The target is an aminoglycoside phosphotransferase domain-containing protein from Pseudoalteromonas: MYAGTRSIKTKRVSRLPFCDAQLKGLLRLVFEDASIRTLRPLDKGLSNKNYYLEVGQQSYLLKRYSNALPTMALDAQRQLAKIGVAQSPVVYDAHTRLALFEFVTQSDEAISLSEALLTRLHTLHQFVLPEIGLLSLNAVLTEAGQVLAQSAYAAQLCSQLAQFEADICFCHNDLVRDNILATAQGPVFIDFEYAQYNDRYFDLAALCASFSLTVHQGNAMLNQYYTLADIAMPAYAQDKLKCYVQVYLLLSIGWYQQRGLEQYISPLLVQQIAWRD

The starting design is a 93-residue minibinder: ESKLSLLFSEEELKRVDETFDKAVRDADGEVDVEKAVGVVDALSSAFIVSDDQSPETRAALAAFFDRLFERNGLDREEMAERSPRFRRVLERA

Here is the predicted structure of the unmutated complex.
């Protein structure tokens, strides 16, 4: 029986995708005597299972990954958290696919596309971890085209991508609105599951979609990103951003369609139209 | 309709219609008004930041939402009451 509150505090224990011994084994790595006060499911995340967890007086986010634990991405997230860019992973275990994060207390202010956000994104783009690998963007774009019965359009986008100089760096690759949390100390990034090397314009395009930017607003954001990075904006930048927004939207629409998540597709279709030509 | 052609091709409109129809329904295929409010609010967000607010564009937006509401038995007044962003679209239309 479902409790029907935001806090899914179970009077009747729900079946968990992990056993008590697995959770206690994880907690023993960082707590001498872990006193679990609260463990409740969160209605967040589309692939992984998230739980609010209280140990003693401290609040945590517990995540169970549906696929292999992204160990290298979590290692990167831990380093970025030390400089205030990301949510801090406390401990994680590949065998159980459990990870414990410090709970992020969000401020009352709505997240905005701020100078602080762009500065922290540029800091993330400077992170060095070549072992994590490079996203094959052409391959995923081709697959999305097949899923959407838009193979010709996907091929057109692949051809357009080939025209631009590559701007490869460590990328988050999943900058939806829910993965950027407003805190009293500024914005932080969460959920590094898809992090790997890619073109930085993919992350910039994701911000355009996540904040529902017009083309003009996207170009203003792009100029601010380069200014904060102290890098001269290349002549191709605006054309490349427009292309990458179309790439990001097609990939996102394909991802949601494969999972029957139509409630997330409608706004993306409108954005796809707004950024055409 | 000619107003809608300012915003969408015929193929684009079909995709948006079909996606919206699915998004506002529960597992039984019945319209779920709570889900519809959320989807309408999200769609409205994509239009509020539009650079083009000509009278023709505002009329096309109104026609677009009215079409979606008619297709799914949704009440415009109820959506406006419950979706802050849709109210802002109406103020611009």
């Amino acid at each position: 029986m479902y409790a029907g509150t935001r806090s899914i505090k179970t009077k009747r224990v729900s079946r968990l995708p992990f056993c008590d011994a697995q959770l206690k084994g994880l907690l023993r790595l960082v707590f001498e005597d872990a006193s679990i006060r609260t463990l409740r499911p969160l209605d967040k995340g589309l692939s992984n299972k998230n739980y609010y967890l209280e140990v003693g007086q401290q609040s945590y986010l517990l995540k169970r990954y549906s696929n292999a634990l992204p160990t290298m991405a979590l290692d990167a997230q831990r380093q970025l958290a030390k400089i205030g860019v990301a949510q801090s992973p406390v401990v994680y275990d590949a065998h159980t696919r459990l990870a414990l994060f410090e709970f992020v207390t969000q401020s009352d202010e709505a997240i905005s596309l701020s100078e602080a956000l762009l500065t922290r994104l540029h800091t993330l783009h400077q992170f060095v971890l070549p072992e994590i690998g490079l996203l094959s963007l052409n391959a995923v774009l081709t697959e999305a085209g097949q899923v959407l019965a838009q193979s010709a359009y996907a091929a057109q986008l692949c051809s357009q991508l080939a025209q631009f100089e590559a701007d490869i760096c460590f990328c988050h690759n999943d900058l939806v609105r829910d993965n950027i949390l407003a805190t009293a100390q500024g914005p932080v990034f969460i959920d590094f599951e898809y992090a790997q090397y890619n073109d930085r314009y993919f992350d910039l395009a994701a911000l355009c979609a996540s904040f529902s930017l017009t083309v003009h607003q996207g170009n203003a954001m792009l100029n601010q990103y380069y200014t904060l990075a102290d890098i001269a904006m290349p002549a191709y930048a605006q054309d490349k951003l427009k292309c990458y927004v179309q790439v990001y939207l097609l990939l996102s629409i394909g991802w949601y369609q494969q999972r029957g998540l139509e409630q997330y597709i409608s706004p993306l279709l409108v954005q796809q139209i707004a950024w055409r030509d | 309709e000619s107003k809608l052609s300012l915003l969408f091709s015929e193929e684009e409109l079909k995709r948006v219609d079909e996606t919206f129809d699915k998004a506002v329904r529960d597992a039984d295929g019945e319209v779920d008004v709570e889900k519809a409010v959320g989807v309408v609010d999200a769609l409205s967000s994509a239009f509020i930041v539009s650079d083009d607010q000509s009278p023709e564009t505002r009329a096309a937006l109104a026609a677009f939402f009215d079409r979606l509401f008619e297709r799914n038995g949704l009440d415009r007044e109820e959506m406006a009451e419950r979706s802050p962003r849709f109210r802002r679209v109406l103020e611009r239309a």

The site is largely helical. Target residues Ile265, Pro267, Leu269, Val270 and Ile273 form a nonpolar surface, with polar Glu262, Gln263, Ser266 and Arg276 alongside and a loop bearing Ser212 nearby. The binder lays helices 2 and 3 against this surface. Below, every residue numbered above 93 belongs to the target.

All structures and effects on binding are computed estimates, and none has been tested by experiment.

## Trial 1: Methionine in helix 3

What happens when p.Leu43Met replaces a branched side chain with a longer, flexible one?

Result: Computed binding goes up sharply, and the change is kept. Met43 retains leucine's contacts with target Ser266 and Val270 and also reaches Pro267, suggesting a closer fit. Elsewhere, binder Ala42 meets Pro267 and Ser45 hydrogen-bonds to Ser212, while Arg15 loses its bond to Gln272.

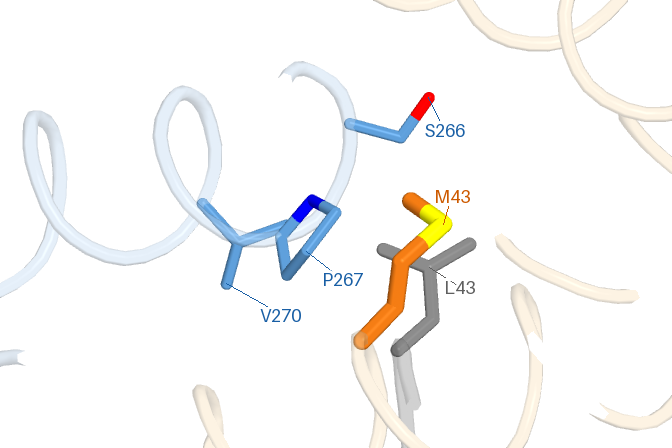
The p.Leu43Met change beside target Ser266, Pro267 and Val270, with the old side chain gray, the new one orange and target residues blue. In every panel, a dashed line is a polar contact in that particular model; the text follows the consensus of the predictions, so the two can differ.

## Trial 2: Serine in helix 2

How does p.Thr19Ser fare, keeping a hydroxyl but removing a methyl group?

Result: It ranks lower than the best design so far. Thr19 rests against target Glu262, Ile265, Ser266 and Leu269. Serine exchanges that packing for hydrogen bonding to Ser266, which apparently does not repay the loss.

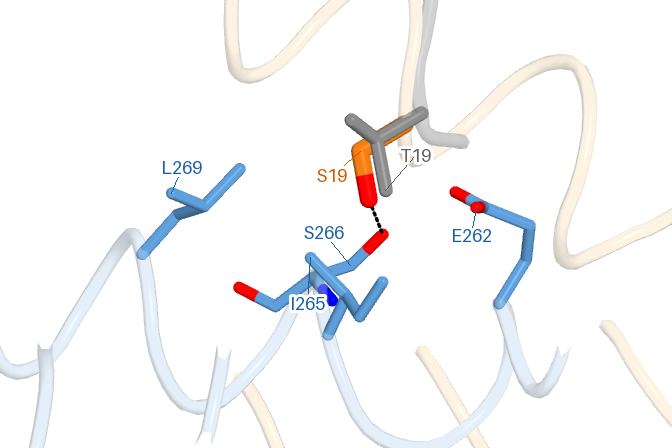
The p.Thr19Ser change with target Glu262, Ile265, Ser266 and Leu269.

## Trial 3: An amide and a valine

What follows from p.Glu12Gln/p.Ala63Val, which removes a charge in helix 2 and adds bulk in helix 4?

Result: The pair is predicted to be strongly deleterious. Glu12 forms a salt bridge with target Arg276 and lies against Ile273, whereas Gln12 holds neither. Binder position 63 has no lasting target contact before or after, but this trial cannot separate the changes.

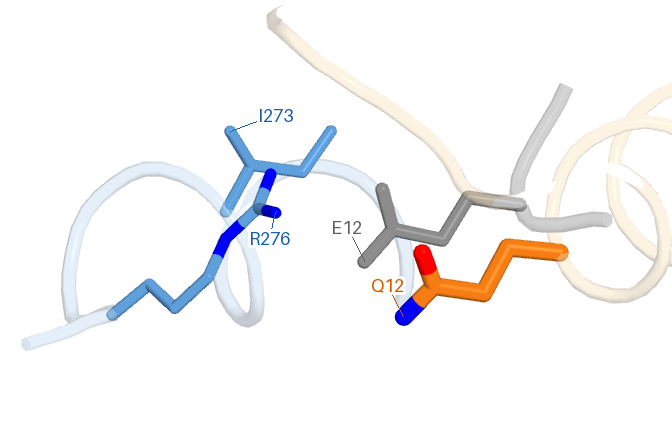
The p.Glu12Gln change near target Ile273 and Arg276.

## Trial 4: The amide by itself

What does p.Glu12Gln do alone?

Result: The modelled interaction again gets much weaker, so Val63 is not needed for the drop. The Arg276 and Ile273 contacts disappear as before. Glutamine is close to glutamate in size, which points to the missing negative charge as the cause.

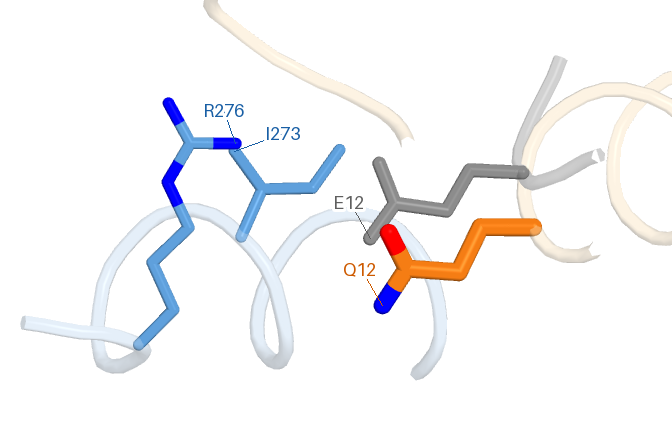
Target Ile273 and Arg276 beside the single change p.Glu12Gln.

## Trial 5: Rings in helix 2

How does the site respond to p.Glu12Tyr/p.Phe20His?

Result: This design ranks far lower. It cannot be placed reliably on the target, so its contacts are unknown. Tyrosine lacks the charge that pairs with Arg276, and the original Phe20 only grazes target Ser266, but either change could contribute.

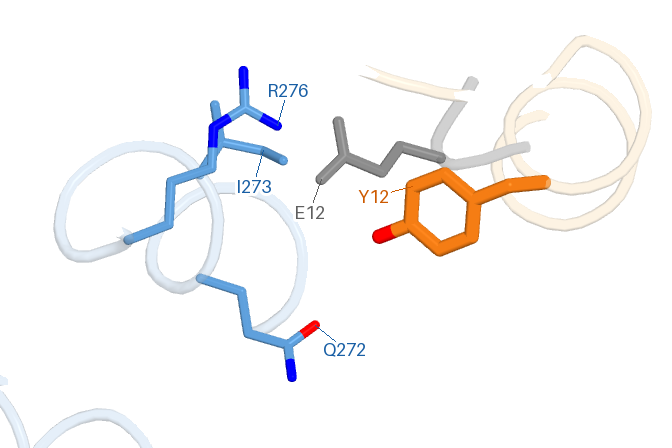
The p.Glu12Tyr change laid onto the earlier design's pose, with target Gln272, Ile273 and Arg276.

## Trial 6: Serines and an isoleucine

What should we expect from p.Thr19Ser/p.Ala23Ser/p.Val24Ile, all in helix 2?

Result: Computed binding goes down steeply. Ser19 touches and hydrogen-bonds to target Ser266 but gives up threonine's wider packing. Ser23 meets Glu262 and Gln263 just as alanine does, and position 24 makes no persistent target contact. These contacts do not explain why the loss exceeds that of Ser19 alone.

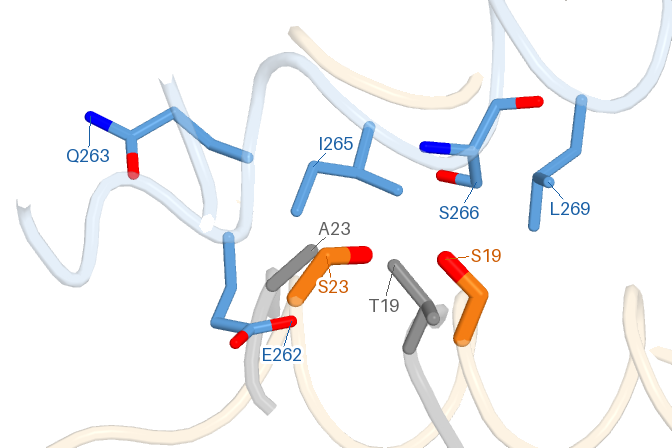
The p.Thr19Ser/p.Ala23Ser changes with target Glu262, Gln263, Ile265, Ser266 and Leu269.

## Trial 7: Leucine joins the combination

And if the combination is p.Arg15Leu/p.Thr19Ser/p.Val24Ile?

Result: It is expected to enhance affinity, and all three changes join Met43 in the best design so far. Arg15 lies against target Gln150 and Leu269, whereas Leu15 sits among nonpolar Leu148, Ile265 and Leu269. Ser19 contacts Ile265 and hydrogen-bonds to Ser266, while Ile24 still has no stable target partner. Burying leucine plausibly offsets a cost at position 19, though p.Arg15Leu is not tested alone.

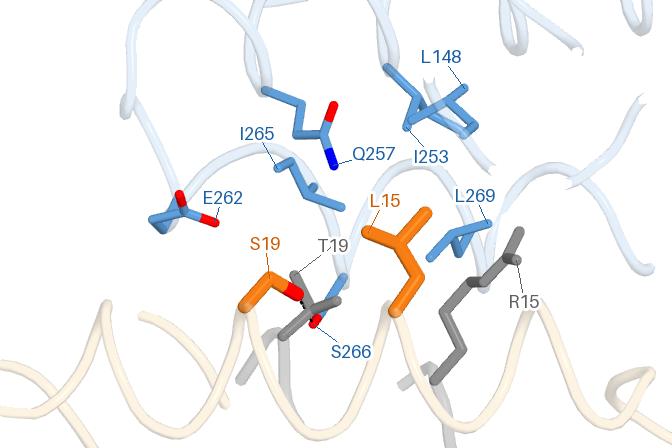
The p.Arg15Leu/p.Thr19Ser changes among target residues including Leu148, Ile265, Ser266 and Leu269.

## Trial 8: A loop hydroxyl

Does p.Ser50Ala, in the loop after helix 3, shift the balance?

Result: It is predicted to be neutral, and Ser50 stays. Both side chains touch target Ala274, so the hydroxyl seems to add little.

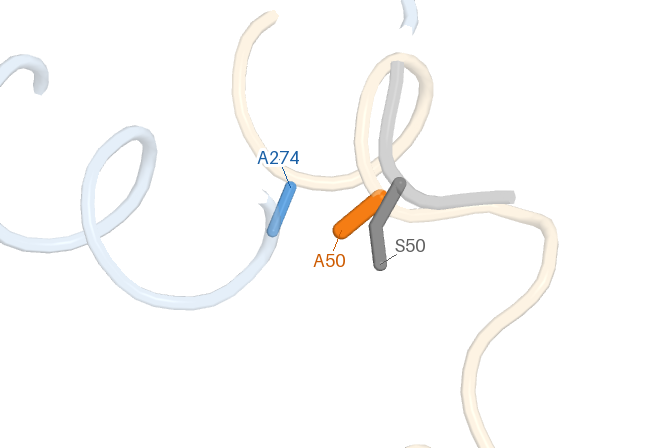
The p.Ser50Ala change next to target Ala274.

## Trial 9: A loop amide

What about making the neighbouring position polar with p.Val49Asn?

Result: Computed binding is about the same, and Val49 is retained. Valine leans on target Ser212, while asparagine only brushes Ser212 and Thr214. That loop packing appears dispensable.

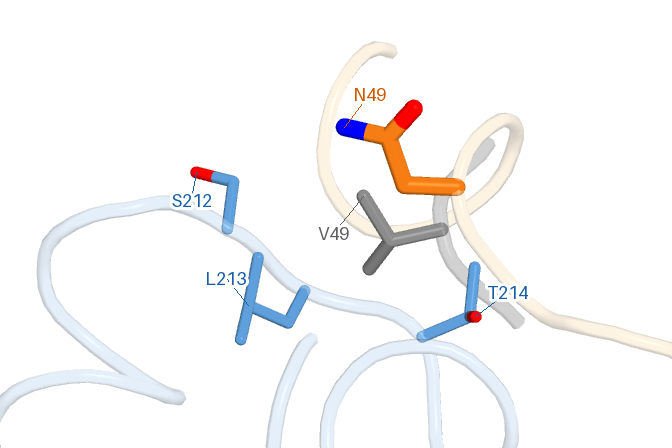
The p.Val49Asn change with target Ser212, Leu213 and Thr214.

## Trial 10: Across both helices

Where does p.Glu11Ile/p.Ala42Leu/p.Ala46Arg take the design?

Result: The set is expected to reduce affinity greatly, and no trustworthy bound arrangement emerges. Beforehand, Glu11 skims target Ala149, Ala42 sits against Pro267, and Ala46 against Val270 and Gln271. Large replacements for those helix 3 alanines may crowd the interface, but no single change can be blamed.

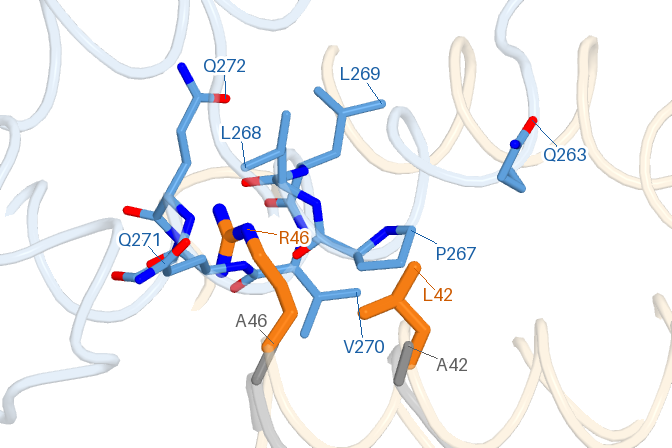
The p.Ala42Leu/p.Ala46Arg changes laid onto the earlier design's pose, near target residues including Pro267, Val270 and Gln271.

## Trial 11: Histidine at position 15

How does p.Leu15His, which introduces a ring capable of hydrogen bonding, compare?

Result: The modelled interaction gets far weaker. His15 keeps target Leu269 and hydrogen-bonds to Gln257, but loses Leu148 and Ile265. New hydrogen bonds elsewhere do not rescue it. Arginine also misses those nonpolar partners, consistent with a patch that prefers a hydrocarbon side chain.

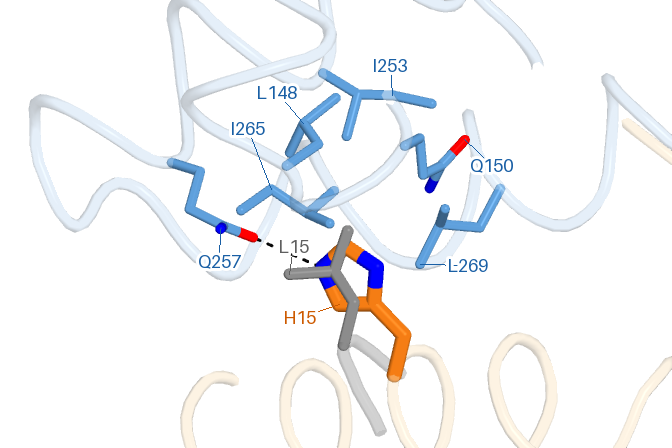
The p.Leu15His change among target residues including Leu148, Gln257, Ile265 and Leu269.

## Trial 12: Reversing a charge

What is the effect of p.Glu12Arg?

Result: The reversal is predicted to be highly deleterious. Glu12 here touches target Gln150 and pairs with Arg276; the variant's placement is too uncertain to assign contacts. Repulsion between arginines is plausible, and loss of the negative charge would fit glutamine and tyrosine too.

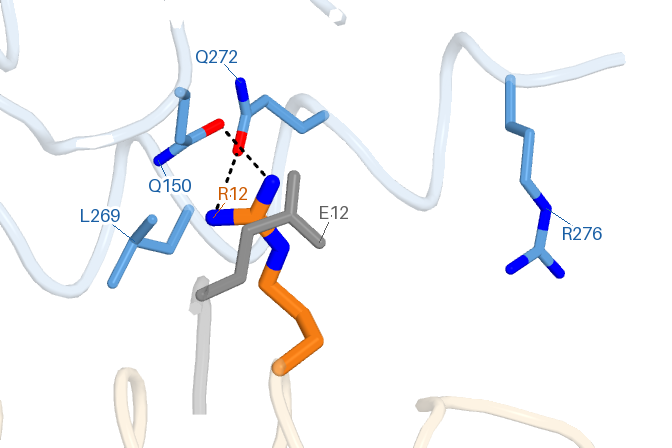
The p.Glu12Arg change with target Gln150, Leu269, Gln272 and Arg276.

## Trial 13: Glycine in helix 3

What happens when p.Ala46Gly removes a side chain altogether?

Result: The design ranks about level with the best design so far, which keeps Ala46. Packing against target Val270 and Gln271 gives way to faint contact with Gln271 and Ala274. Binder Phe47 meanwhile picks up Val270 and Ile273, perhaps compensating.

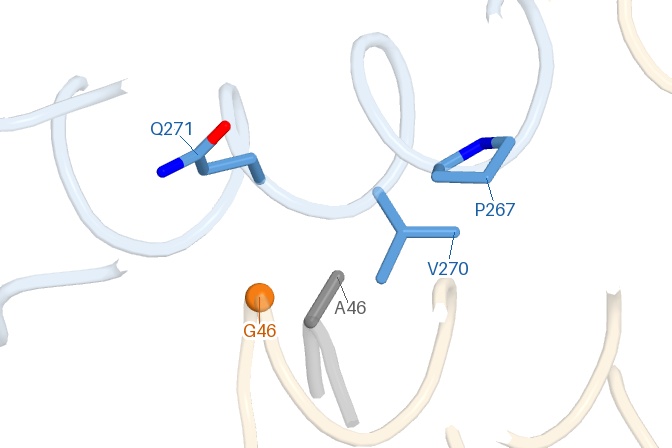
The p.Ala46Gly change beside target Pro267, Val270 and Gln271.

## Trial 14: Threonine and valine

How does p.Ser19Thr/p.Phe64Val fare, restoring threonine while shrinking a helix 4 residue?

Result: Computed binding goes up, and both changes are kept. Thr19 preserves serine's Ile265 contact and Ser266 hydrogen bond and adds packing against target Glu262. Val64 lightly touches Val270 and Ile273, whereas Phe64 has no sustained target contact. Binder Ala46 gains a backbone hydrogen bond to Gln271, though Leu15 loses Ile265. A benefit from threonine agrees with trial 2, but the two contributions are not separated here.

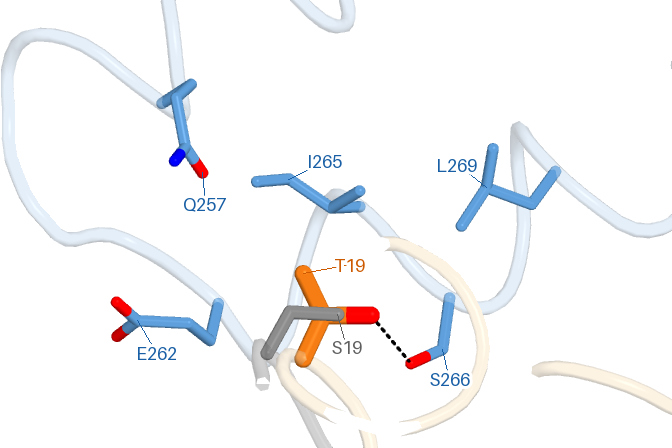
The p.Ser19Thr change with target Gln257, Glu262, Ile265, Ser266 and Leu269.

## What the target wants

The best design overall carries p.Arg15Leu/p.Val24Ile/p.Leu43Met/p.Phe64Val. It ranks far higher than the start, and its interface is predicted with confidence.

Its sequence is: ESKLSLLFSEEELKLVDETFDKAIRDADGEVDVEKAVGVVDAMSSAFIVSDDQSPETRAALAAVFDRLFERNGLDREEMAERSPRFRRVLERA

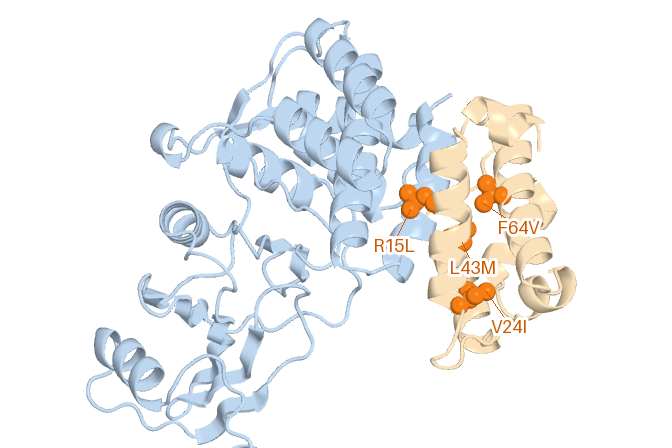
The final complex, with the target pale blue, the binder pale orange and side chains that differ from the start as orange spheres.

On binder helix 2, the predictions favor negatively charged Glu12 opposite target Arg276, nonpolar Leu15 near Leu269, and Thr19, which combines packing with a hydrogen bond to Ser266. On helix 3, they favor flexible Met43 across target Ser266, Pro267 and Val270, and probably small residues at positions 42 and 46. Loop positions 49 and 50 tolerate the changes tried, while the separate value of Ile24 and Val64 is unknown.

The predictions argue against removing or reversing the charge at position 12, and against trading packing at positions 15 or 19 for extra hydrogen bonds.